Scientist: The target is a YkgJ family cysteine cluster protein from the PVC group.

Target sequence: MKHSSSLPWYKKGLHFSCTECGKCCTGAPGFVLISEQEIQEMAHFLEISVKNFKKLYIKKRNNQTFLIEKKSPEGYSCVFFRDKKCTVYSARPSQCRLYPFWPENLLSRQTWEQAANFCEGITCKGAVFSQEKIDEMKEIQMQTNEHYVVNE

Starting minibinder: GIKVNLKNLKMILEPLIDYEKDPKIKKKLKKFYKYVKKRAKRNEISKEELEEIKSFVKEVASVLDMFIKMAFMRLLAHRVPKLFKLIFMN

Nothing here is measured; all structures and effects on binding are a model's predictions.

In the first step, does the replacement M66E, in binder helix 4, impair binding?

Colleague: No, it improves predicted binding, and this design becomes the reference. The methionine lies against the target's Q114, N117 and F118, which the glutamate only grazes, while binder M11 picks up target F31. Glutamate may suit a partly exposed site, but the contacts don't clearly explain the gain.

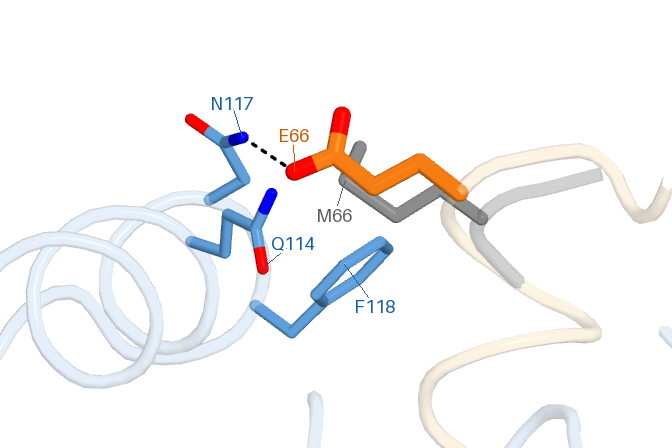
M66E beside target Q114, N117 and F118, with the old side chain gray, the new one orange and target residues blue. The close-ups each come from a single predicted structure, whose polar contacts are dashed; a bond that most other predictions lack is treated as absent in the text.

Scientist: Tell me whether adding F67E and M70Y, also in helix 4, gains or loses affinity.

Colleague: It gains predicted affinity and becomes the reference. Position 67 gives up the target's G27 and A28 but keeps F118. Y70 still rests on target A115 and F118, and hydrogen-bonds to target Y99. Tyrosine offers both a packing surface and a polar tip, though either replacement could be responsible.

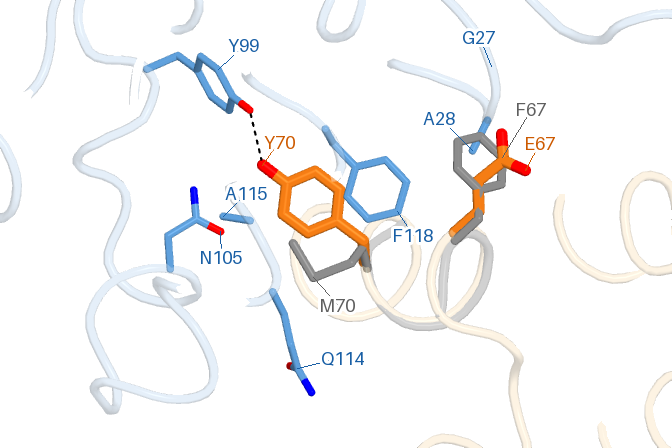
M70Y and F67E near target G27, A28, Y99, A115 and F118.

Scientist: I would like to learn whether E14K with Y70F is expected to keep, gain or lose binding.

Colleague: It is likely to lose binding, so the reference stands. In helix 1, E14 forms a salt bridge with the target's R61, whereas lysine, positive like arginine, finds no lasting partner. F70 keeps its packing but lacks the hydroxyl that bonds to target Y99. Either loss could matter.

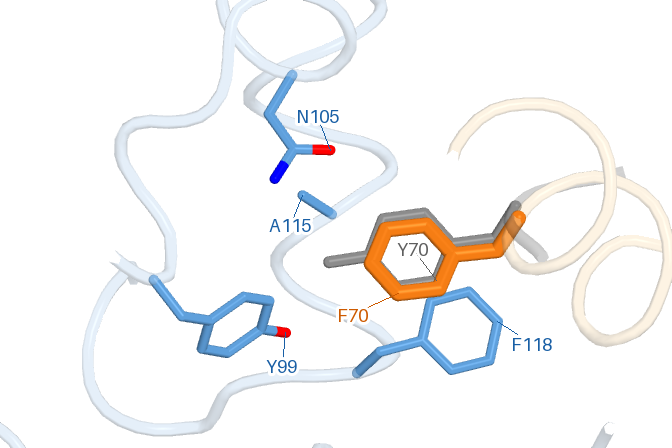
Y70F among target Y99, A115 and F118.

Scientist: What is your verdict on L75N with A77S, in helix 4: a help, a hindrance, or neither?

Colleague: A predicted help, and both are carried forward. N75 keeps leucine's contact with the target's F31 and adds a hydrogen bond to the backbone of target P29. S77 keeps alanine's backbone bond to target N145 and adds a hydrogen bond to target E104. Both plausibly satisfy polar groups without adding much bulk.

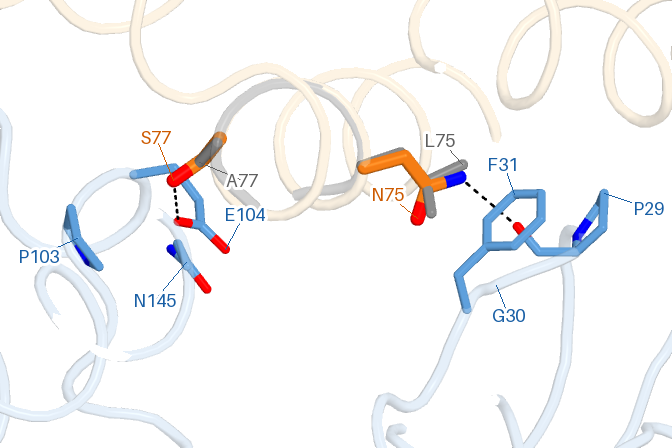
A77S and L75N near target P29, F31, E104 and N145.

Scientist: Does E67M with F84H impair binding?

Colleague: Yes, predicted binding is impaired, and we keep the reference. There, E67 has settled against the target's G27 and A28, hydrogen-bonding to the A28 backbone. Methionine's side chain cannot stand in for that carboxylate, and the bond disappears. In helix 5, H84 touches target E104 and L107 as phenylalanine does, so suspicion leans toward position 67.

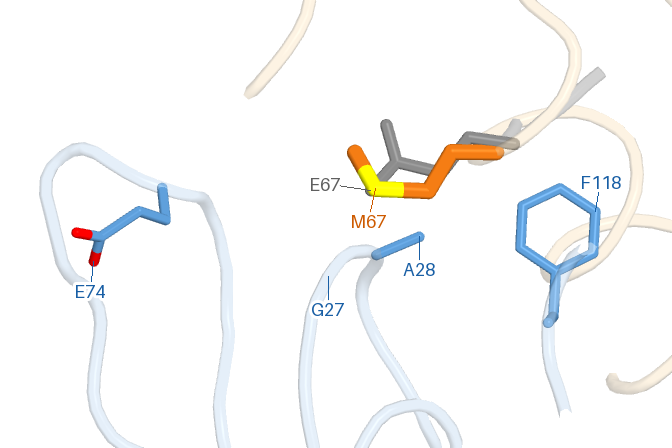
E67M beside target G27, A28 and F118.

Scientist: Does the S77T and R79Y variant gain or lose affinity?

Colleague: It loses affinity in the prediction and is set aside. T77 touches the target's P103 but drops serine's hydrogen bond to E104. R79 rests on target F31 and F66; tyrosine keeps those and adds hydrogen bonds to target Q95 and the F31 and L33 backbones. Binder R74, meanwhile, loses its bond to the target's P29 backbone. The losses may outweigh the additions.

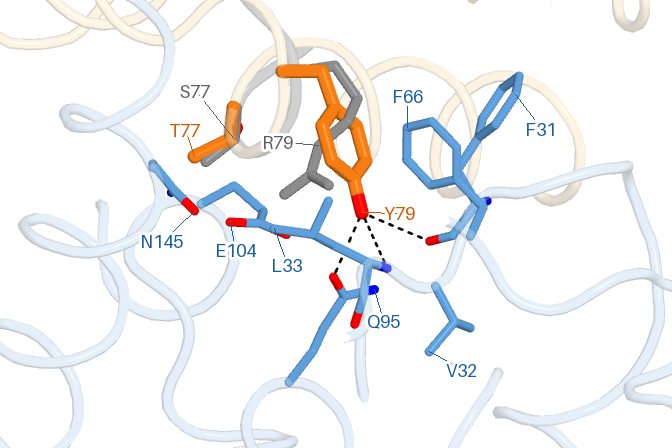
R79Y and S77T with target F31, L33, F66, Q95 and E104.

Scientist: Is E66D with E67P expected to keep, gain or lose binding?

Colleague: Likely to lose it, leaving the reference unchanged. E66 by now hydrogen-bonds to the target's N117, while the shorter aspartate merely brushes target F118. P67 keeps F118 but loses target G27 and A28, backbone bond included. Proline also lacks an amide hydrogen and may disturb helix 4.

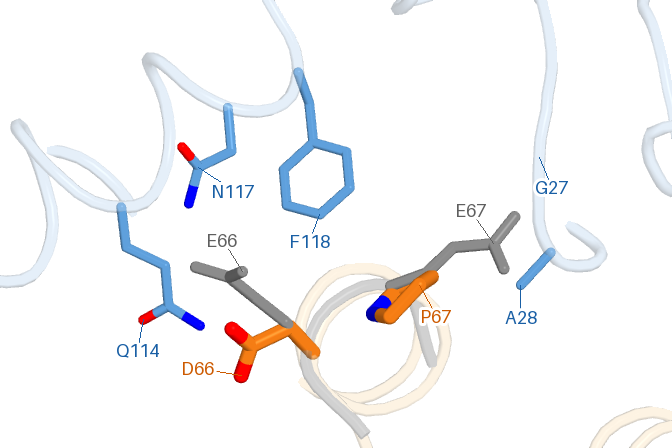
E67P and E66D near target G27, A28, N117 and F118.

Scientist: And your verdict on E67M by itself?

Colleague: A large predicted hindrance, so glutamate stays. Methionine holds only the target's F118, giving up G27 and A28, and binder E66 lets go of target N117. This isolates position 67 and suggests that its hold on the target loop matters. The contacts don't explain why the loss is milder alongside F84H.

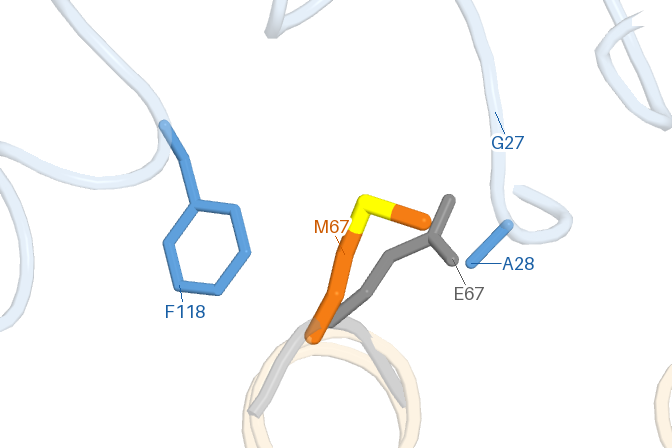
E67M with target G27, A28 and F118.

Scientist: Does E14D with H78P impair binding?

Colleague: Yes, severely in the model, and neither is kept. D14 preserves the salt bridge to the target's R61. H78, in helix 4, nestles against target Q95, W102 and N145 and hydrogen-bonds to E104; proline retains only N145. Binder S77 also loses its backbone bond to that residue. Proline is the likelier cause, though it isn't isolated.

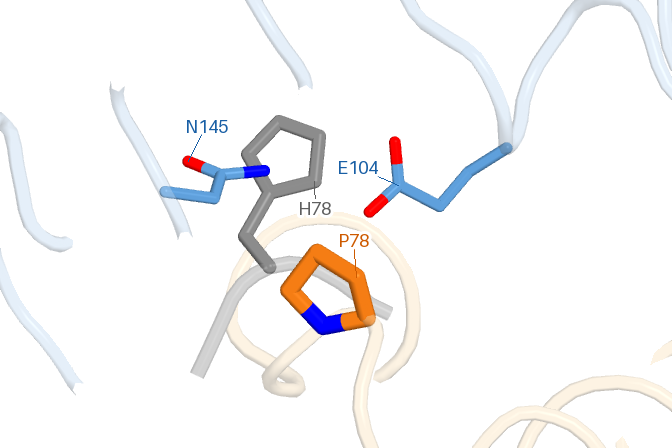
H78P near target E104 and N145, with the old binder laid onto the new pose.

Scientist: Tell me whether S77H with F88W gains or loses affinity.

Colleague: It loses a great deal of predicted affinity, so the reference holds. H77 keeps serine's bonds to the target's E104 and N145, adds a side-chain bond to N145 and reaches target P103. In helix 5, W88 leans on target L107 as phenylalanine does. Both are bulkier, but these contacts don't account for the drop.

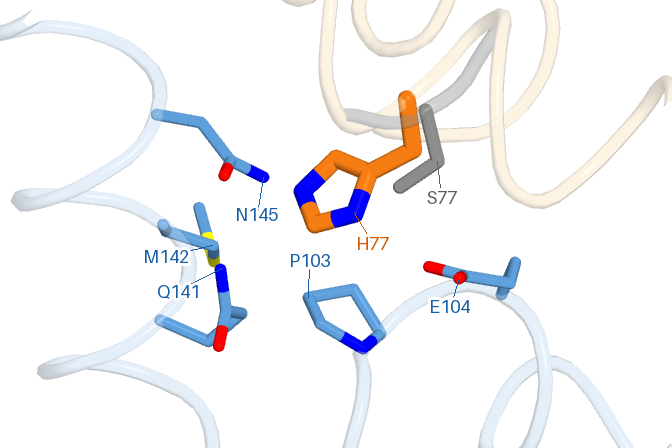
S77H near target P103, E104 and N145.

Scientist: Would you expect N8A with M73R to keep, gain or lose binding?

Colleague: The prediction is a loss, and the pair is dropped. Alanine removes helix 1's hydrogen bonds from N8 to the target's N62 and Q64, and binder M11 slips off target F31 and F66. M73 hardly reaches the target, whereas arginine bonds to its Q114 and E104 backbone. Those additions may not repay a looser helix 1.

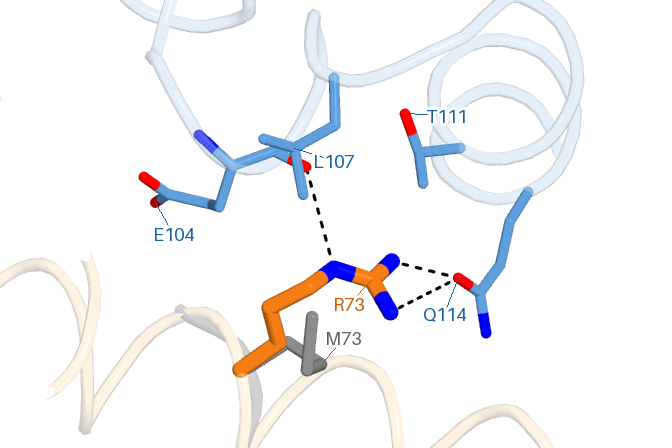
M73R among target E104, L107, T111 and Q114.

Scientist: Is S77H alone a help, a hindrance, or neither?

Colleague: A major hindrance to predicted binding, so serine remains. Histidine again touches the target's P103 and bonds to E104 and N145, but the binder's backbone bond to N145 is gone. S77H therefore does the damage without needing F88W. I infer that space is tight, since threonine also reaches P103 in a losing variant.

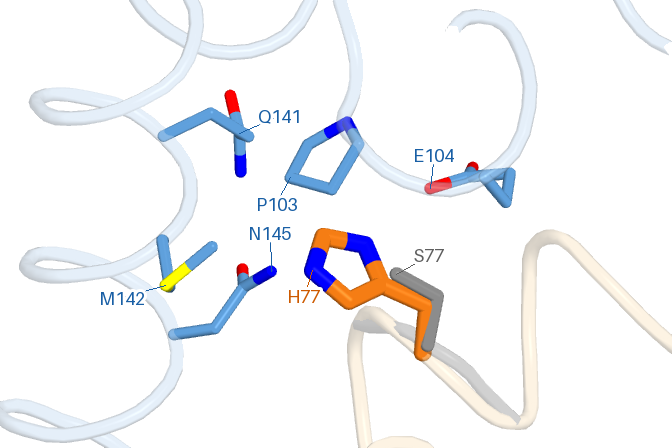
S77H beside target P103, E104 and N145.

Scientist: Does L16Y with N75V impair binding?

Colleague: Yes, predicted binding falls sharply, and the reference stays. In helix 1, L16 touches the target's P29; tyrosine adds target A28 and a bond to the P29 backbone. V75 keeps target F31 but cannot make asparagine's bond to that same backbone, and binder E66 loses target N117 and F118. A bond from position 16 may be no substitute for one from 75, but the effects aren't separated.

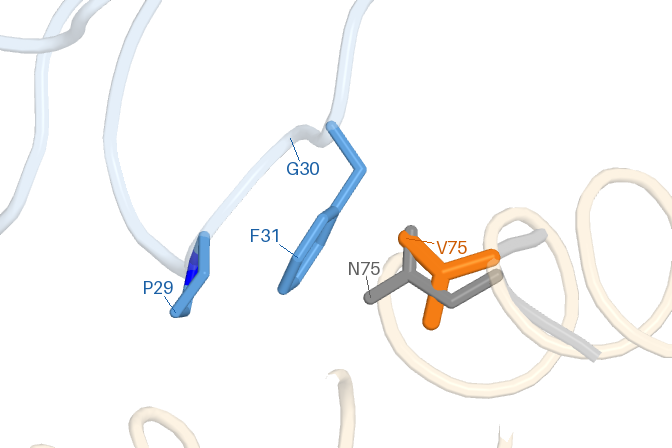
N75V against target P29, G30 and F31.

Scientist: Does N5S with F84Y gain or lose affinity?

Colleague: Neither; predicted affinity is about the same, and we retain the reference. N5, in a binder loop, touches the target's V149, which serine scarcely reaches. Y84 keeps target E104, but both it and binder F88 lose target L107. Those contacts seem to have some slack.

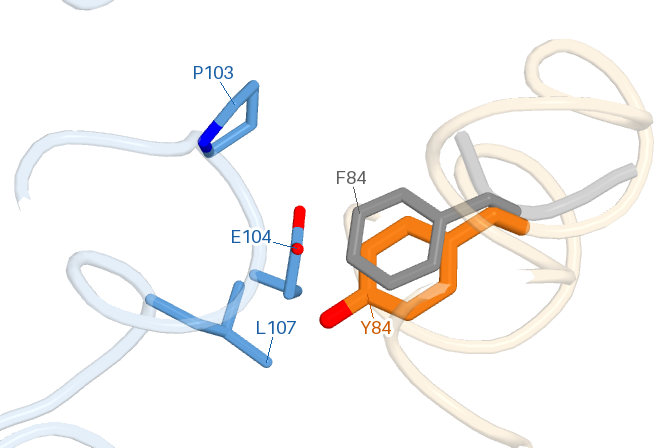
F84Y near target P103, E104 and L107.

Scientist: Is L64P with R79L expected to keep, gain or lose binding?

Colleague: It is likely to gain binding, and it becomes the reference. Position 64, in a binder loop, has no persistent target contact before or after, though proline could stiffen that loop. L79 keeps the target's F31 and trades F66 for L33 and Q64. Leucine plausibly suits this largely hydrophobic patch better than charged arginine, but neither replacement is isolated.

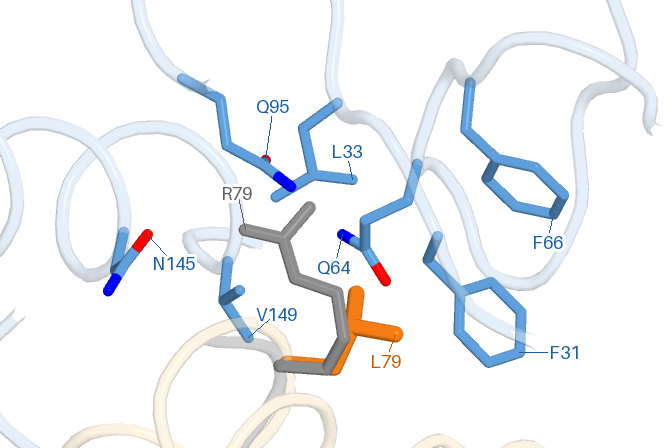
R79L among target F31, L33, Q64 and F66.

Scientist: Which design is best overall?

Colleague: That one, combining L64P, M66E, F67E, M70Y, L75N, A77S and R79L. It is predicted to bind far better than the start, with a confidently modelled interface.

Its sequence is: GIKVNLKNLKMILEPLIDYEKDPKIKKKLKKFYKYVKKRAKRNEISKEELEEIKSFVKEVASVPDEEIKYAFMRNLSHLVPKLFKLIFMN

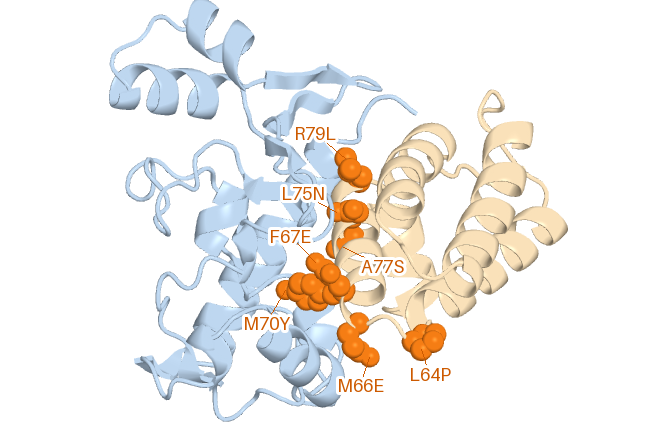
The whole final complex, with the target pale blue, the binder pale orange and side chains that differ from the start as orange spheres.

Scientist: So what does this target want from a binder?

Colleague: The predictions favor a helix 4 that combines packing with well-placed polar groups. That means glutamate at 67 and asparagine at 75 for the target's A28 and P29 backbone, tyrosine at 70 for its Y99 and F118, and a small serine at 77 beside histidine at 78 for its E104 and N145. Leucine at 79 suits target F31 and L33. Glutamate is preferred to methionine at 66, even without a steady contact in the final design.

In helix 1, the favored designs keep N8 for target N62, an acid at 14 for target R61, and hydrophobic side chains at 11 and 16 for target F31 and P29. Helix 5 adds packing on target L107, with apparently more latitude.

The clearest things to avoid are methionine at 67 and histidine at 77, each unfavorable alone. Proline at 67 or 78, lysine at 14, and removing the polar group at 8, 70 or 75 also look unfavorable, though only from paired replacements. Extra contacts by themselves do not ensure better predicted binding.